# Fitting a nanobody to UPF0235 protein A2Z25_00220

A binder at this site had to meet a chemically mixed surface, where an acidic loop lay beside strands carrying nonpolar, polar and basic side chains. Covering such a surface strips water from all of these groups, which helps the nonpolar ones but can be costly for the rest. The target was UPF0235 protein A2Z25_00220 from Planctomycetota, possibly just one domain of it, and the binder was a nanobody. Every structure and binding effect described here is a computational prediction, not a measurement.

Target sequence: MTNLSIREDDDGVVFRAKIVPGSSGSTRICGLLDGMLKVKVSAPPERGKANQCLVKFLANELGVKKNAVSILSGKTSPVKQVQVLGMSARTLLRKLDLTEQDADE

Starting nanobody: QVQLVESGGGSAQPGGSLRLSCAVSGSTSDLFAYGWFRQAPGKQRELVARIYSPNGVINYADSVKGRFTISRDNGWNTVYLQSNSLKPEDSAVYYCNVRKAVPGTPGIIDYWGQGTQVTVSS

A model of the two together, with the target as the first chain:
């Protein structure tokens, strides 16, 4: 029951995503790992394609425009630092169904 | 470390223009946001304009929309603020700011220049 580590500032939120490569199914959230959002990405093996898929997936899940979602670092790493503009940490957690009230206090 | 050096400040008449420049050097990998802030005497520092390098998104303060334009060179070594239709209310110290991603954390680092004075005659 690990919480997602989120930085919130005047621009929005920043968090980390851990990418699980090569799934045969659809792209989906697979839970949390070490304060990171674990995402199974259904995309060609080149990391550029996985990055595009991740950005599109998160934009759709969060109900924001694609250009509101950016990978700030880790473009060639399975661990990506992701920014979402114009969003609060509370709204992020709610839209990803990761509220603190779902875990034991 | 990141070094930021502003230039191009000075005096202008109302309706005039100034072009501010910020030279960006040092450890510039993972910089993802470049911008201008300003602070007038007795007021809080406020955002003027910011551009995000990953996607090119630009945010302007409402007070400068349509009058100021943020831009940069191809290498992100210099960031500019073209300040047109200047008003006495634009008088302030203008600061260059960049934001750096801290790999492996959700953390960021802000870097600030020393500032350049803009004075618009009343």
């Amino acid at each position: 029951m690990t919480n997602l580590s989120i930085r919130e500032d005047d621009d929005g939120v920043v968090f980390r995503a851990k990418i699980v490569p090569g799934s045969s199914g659809s792209t989906r959230i697979c839970g949390l790992l070490d304060g990171m959002l674990k995402v199974k990405v259904s995309a060609p093996p080149e990391r550029g394609k996985a990055n595009q898929c991740l950005v599109k997936f998160l934009a759709n899940e969060l109900g924001v425009k694609k250009n509101a979602v950016s990978i700030l670092s880790g473009k060639t790493s399975p661990v990506k630092q992701v920014q979402v503009l114009g969003m609060s940490a509370r709204t992020l957690l709610r839209k990803l169904d990761l509220t603190e009230q779902d875990a034991d206090e | 470390q990141v070094q930021l050096v502003e230039s191009g400040g000075g005096s202008a008449q109302p309706g005039g223009s100034l072009r501010l420049s910020c030279a960006v050097s040092g450890s510039t990998s993972d910089l993802f946001a470049y911008g201008w802030f300003r602070q007038a005497p007795g007021k809080q520092r406020e955002l003027v304009a910011r551009i995000y390098s990953p996607n090119g998104v630009i945010n302007y303060a409402d007070s400068v929309k349509g009058r100021f334009t943020i831009s940069r060179d191809n290498g992100w070594n210099t960031v500019y603020l073209q300040s047109n239709s200047l008003k006495p209310e634009d008088s302030a110290v203008y600061y260059c700011n960049v934001r750096k991603a801290v790999p492996g954390t959700p953390g960021i680092i802000d870097y600030w220049g020393q500032g350049t004075q803009v004075t618009v005659s009343s």

Numbering is sequential along each chain, not by an antibody scheme. Each step made one replacement in the incumbent, the best design up to that point, and was judged against it.

## Step 1: F32R

With F32R, predicted affinity decreased sharply. In the starting design, F32 in the nanobody's CDR1 loop rested against the target's L72. The arginine variant could not be placed reliably on the target, so its contacts were unknown, but a charged group was probably a poor neighbour for leucine. The starting design remained the incumbent.

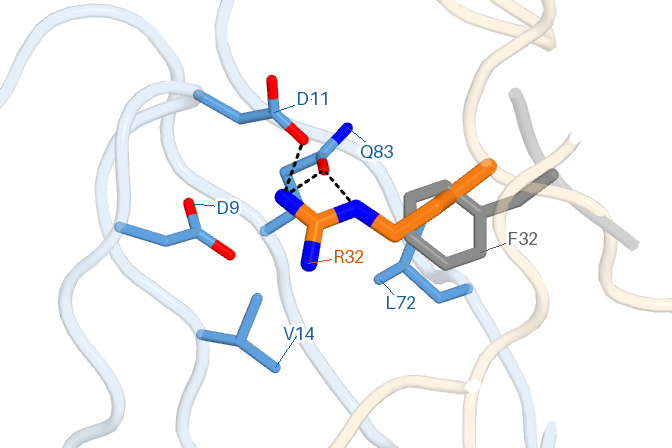
F32R near target D9, D11, V14, L72 and Q83, with the old side chain gray, the new one orange and target residues blue. Here and below, any dashes link polar atoms that lie close in one sampled model; the text follows the consensus of the predictions, so the two can differ.

## Step 2: I108P

I108P was a poorer predicted binder and was dropped. I108, in CDR3, lay against the target's R7, whose side chain has a nonpolar stretch before its charged tip. No dependable pose emerged with proline, which may have reached less far or bent the loop unfavorably.

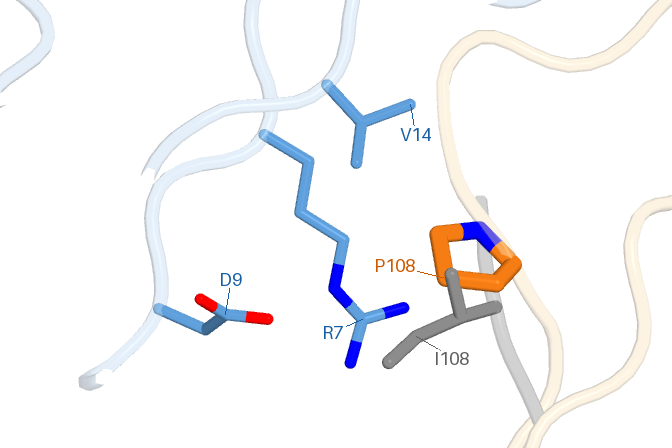
I108P with target R7, D9 and V14.

## Step 3: Y52L

Y52L was expected to be a much weaker binder and was not kept. Y52, in CDR2, hydrogen-bonded to the target's D11 and touched D11, Q83 and L85. The variant's position on the target was uncertain. Leucine removed both the ring and the hydroxyl, so this step could not separate their contributions.

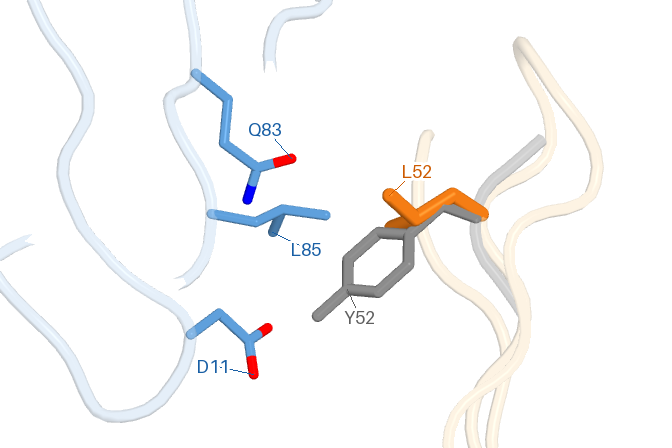
Y52L laid onto the earlier design's pose, beside target D11, Q83 and L85.

## Step 4: P54S

The modelled interface deteriorated with P54S, and proline stayed. P54, in CDR2, sat against the target's S70, whereas the serine variant gave no trustworthy arrangement. A small polar residue may have offered too little nonpolar surface, or left the loop too flexible.

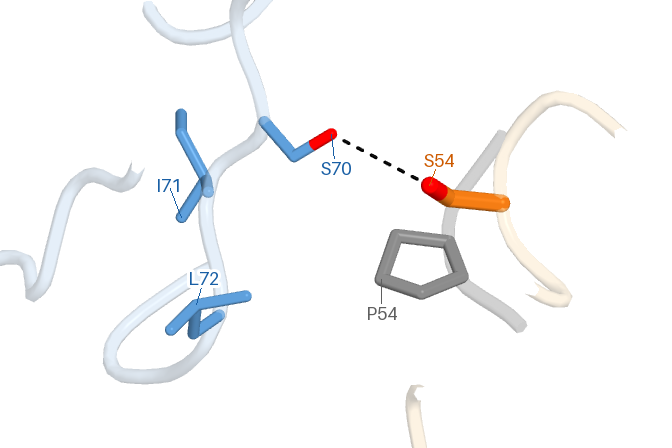
P54S with target S70, I71 and L72.

## Step 5: R99S

R99S was predicted to destabilize the complex severely and was discarded. R99, in CDR3, formed salt bridges with the target's D9 and D11 in the acidic loop. Serine has neither the charge nor the reach for these, a likely reason that no convincing complex was modelled.

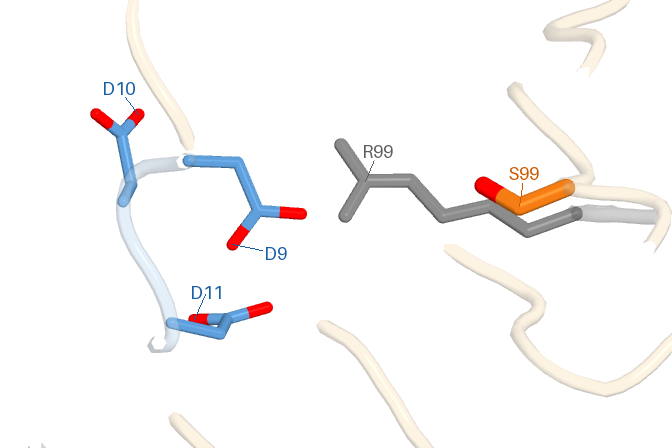
R99S with target D9, D10 and D11.

## Step 6: F32L

F32L made a far poorer predicted binder, leaving the incumbent unchanged. Leucine might have seemed a natural partner for the target's L72, yet the variant had no well-defined pose. Being nonpolar was apparently insufficient here, and the size or flat face of phenylalanine probably mattered too.

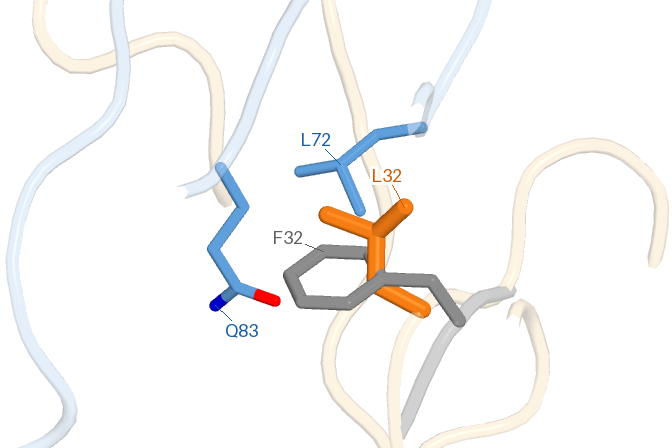
F32L laid onto the earlier design's pose, beside target L72 and Q83.

## Step 7: R99N

Predicted affinity decreased steeply with R99N, which was set aside. Asparagine can donate hydrogen bonds, but it is short and neutral and cannot reproduce the salt bridges to target D9 and D11. The pose was again unresolved, suggesting that polarity alone did not satisfy this loop.

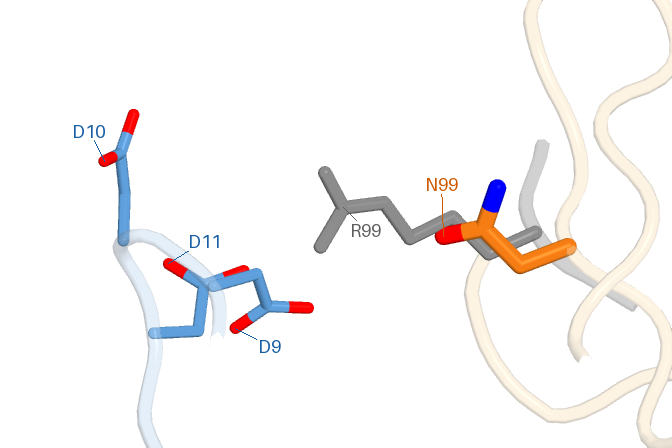
R99N with target D9, D10 and D11.

## Step 8: Y52F

Y52F was expected to be a stronger binder and became the incumbent. Phenylalanine kept the contacts with target D11, Q83 and L85 but gave up the hydrogen bond to D11. Elsewhere, the nanobody's R99 came close to the target's R7, a pairing of like charges. Neither change explains the gain. Read alongside Y52L, however, the result suggested that the ring mattered and the hydroxyl was dispensable.

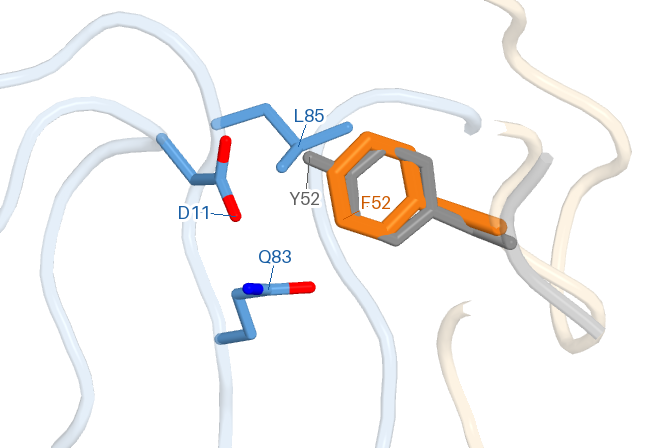
Y52F with target D11, Q83 and L85.

## Step 9: F52H

The modelled interface improved with F52H, and histidine was carried forward. It restored a hydrogen bond to target D11 and still touched D11 and L85, though no longer Q83. The nanobody's R50 and R99 each gained a salt bridge to target D10, and R50 settled against D11, while its N55 lost a hydrogen bond to target S70.

Histidine holds its polar atoms within a compact, flat ring. That shape may have let it bond to D11 while allowing the arginines closer to the acidic loop, something the longer tyrosine had perhaps hindered.

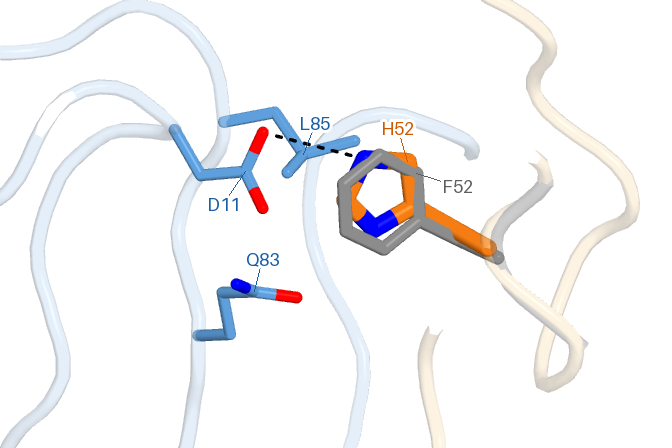
F52H with target D11, Q83 and L85.

## Step 10: P54M

P54M left predicted affinity essentially unchanged, so the incumbent kept its proline. Methionine touched target L72 in place of S70, and the nanobody's N55 regained its hydrogen bond to S70. In exchange, three nanobody contacts disappeared: the R99 salt bridge to D10, the P103 contact with S73 and the T105 backbone hydrogen bond to Q81. Since methionine was tolerated and serine was not, nonpolar character may have counted for more than proline's rigidity.

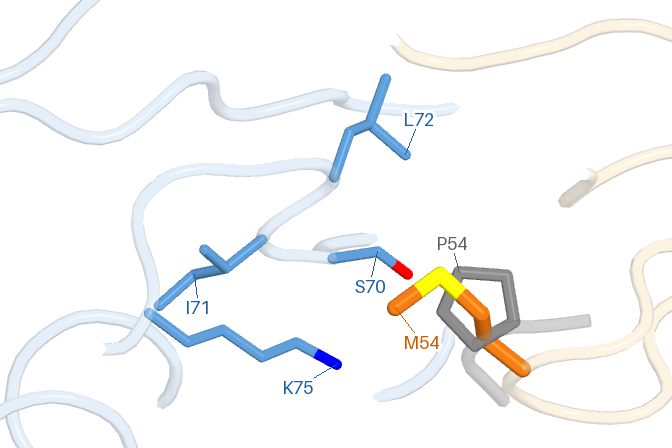
P54M with target S70, I71, L72 and K75.

## Step 11: R99V

R99V was expected to be a far weaker binder and went no further. By now R99 bridged to target D9, D10 and D11, despite lying near the positive R7. Valine would have removed that repulsion along with all the salt bridges, and the variant lacked a credible pose. The attraction seemed to outweigh the repulsion.

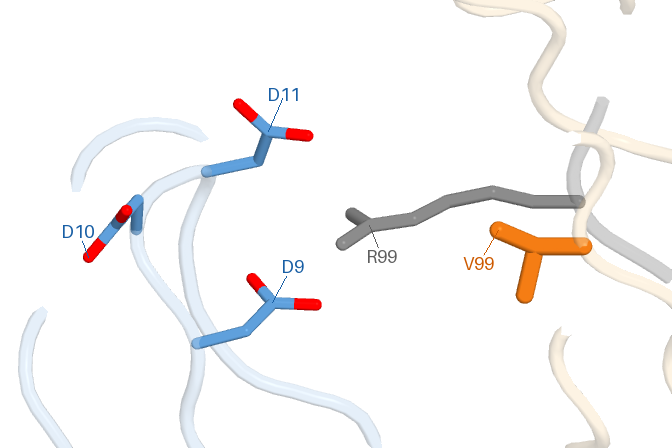
R99V with target D9, D10 and D11.

## Step 12: I108Q

With I108Q the modelled interface deteriorated badly, and isoleucine was retained. Glutamine put a polar amide where isoleucine had leaned on target R7, and the model could not settle on a pose. Together with I108P, this suggested a need for a projecting nonpolar side chain.

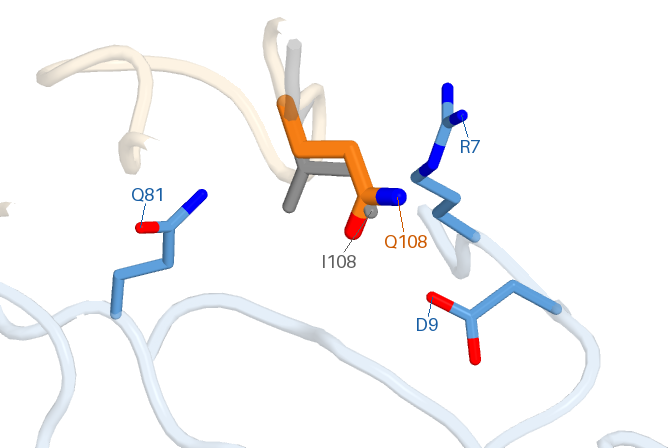
I108Q with target R7, D9 and Q81.

## Step 13: R99M

Predicted affinity decreased greatly with R99M, which was also rejected. Methionine has much of arginine's length and flexibility but cannot form salt bridges with target D9, D10 or D11. Its complex was too uncertain to interpret. Every replacement tried here had removed the positive charge, making that the simplest shared explanation.

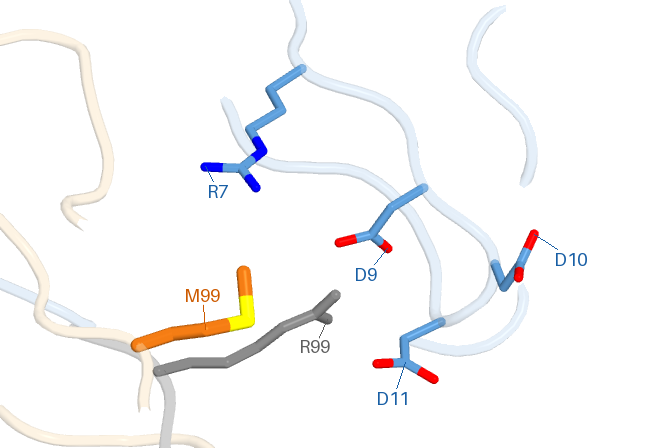
R99M with target R7, D9, D10 and D11.

## Step 14: A101Q

A101Q was predicted to destabilize the complex strongly and was not adopted. A101, in CDR3, touched target L72, whereas glutamine lay against S73 and hydrogen-bonded to it. The nanobody's P103 lost its own contact with S73, while its N55 gained a hydrogen bond to the V69 backbone and its P106 reached F15.

These contacts do not readily account for so large a loss. Possibly the new hydrogen bonds, which must compete with water, were poor compensation for a snug nonpolar fit at L72.

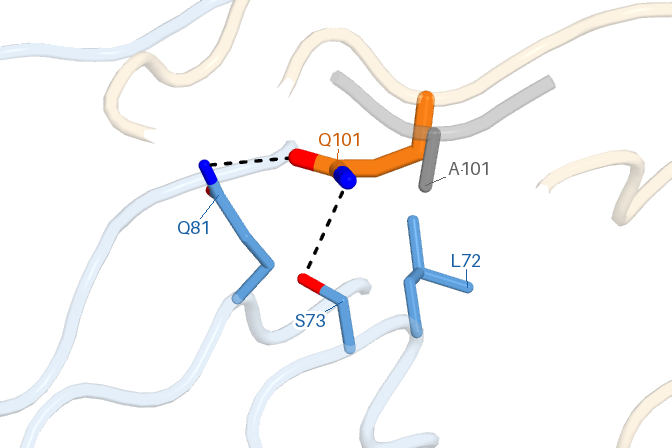
A101Q with target L72, S73 and Q81.

## Step 15: F32Y

F32Y was a much poorer predicted binder, so phenylalanine stayed. In the incumbent, F32 touched target L72 and Q83. Tyrosine kept only L72, and the nanobody's P103 lost contact with S73. The added hydroxyl made no hydrogen bond to the target and may have been hard to accommodate. With arginine and leucine also disfavored, this position appeared to want an unadorned aromatic ring.

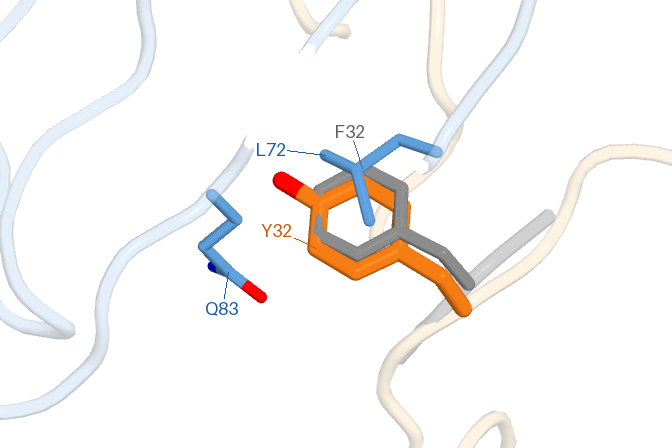
F32Y with target L72 and Q83.

## Step 16: P106I

Predicted affinity increased greatly with P106I, and this variant became the incumbent. In CDR3, P106 had touched target S5 and V14. Isoleucine kept both and extended to I6, R7 and F15. The nanobody's N55 also gained hydrogen bonds to S70 and the V69 backbone, although its R99 lost the salt bridge to D10. The branched side chain probably filled a partly nonpolar patch that proline had only begun to cover, and freeing the backbone may also have helped.

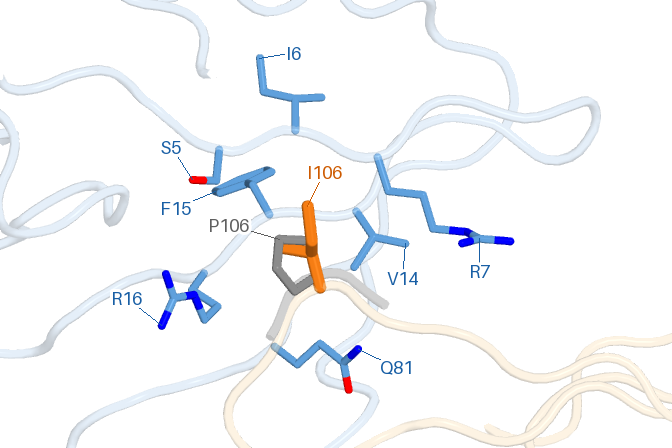
P106I with target S5, I6, R7, V14, F15, R16 and Q81.

## Step 17: R50Y

The modelled interface deteriorated sharply with R50Y, and arginine was kept. R50, in CDR2, had formed salt bridges with target D10 and D11 and rested against D11. Tyrosine only grazed D11. As at position 99, losing a positive charge opposite the acidic loop was the likely cause.

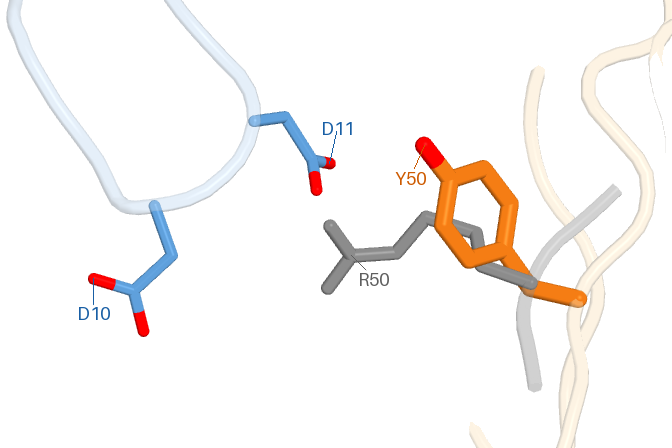
R50Y with target D10 and D11.

## The resulting design

The best design overall came from step 16 and carried Y52H+P106I, with the histidine reached by way of phenylalanine. It was expected to be a much stronger binder than the starting nanobody, and its interface was modelled with confidence.

Final nanobody: QVQLVESGGGSAQPGGSLRLSCAVSGSTSDLFAYGWFRQAPGKQRELVARIHSPNGVINYADSVKGRFTISRDNGWNTVYLQSNSLKPEDSAVYYCNVRKAVPGTIGIIDYWGQGTQVTVSS

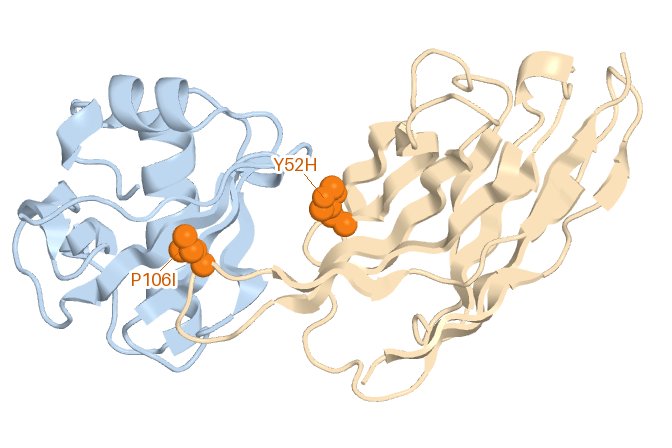
The whole final complex, with the target pale blue, the nanobody pale orange and the side chains that differ from the start as orange spheres.

## What this target wants from a binder

At the target's acidic loop, D9 to D11, the predictions favored long, positive side chains at nanobody positions 50 and 99, even with the target's R7 nearby. Between D11 and L85 they favored a flat ring at position 52, with the compact, hydrogen-bonding histidine the best of those tried.

Elsewhere the predictions favored nonpolar side chains of the right shape. These were phenylalanine at 32 and alanine at 101 against target L72, proline or methionine at 54, and isoleucines at 106 and 108 around target R7 and V14. Hydrogen bonds from the nanobody's N55 to target N67, V69 and S70, and from the CDR3 backbone to R16 and Q81, completed the modelled interface, though no step tested them directly.

The predictions argued against neutralizing either arginine, removing the ring at 52, altering F32, placing proline at 108, or introducing the polar residues tried at 54, 101 and 108.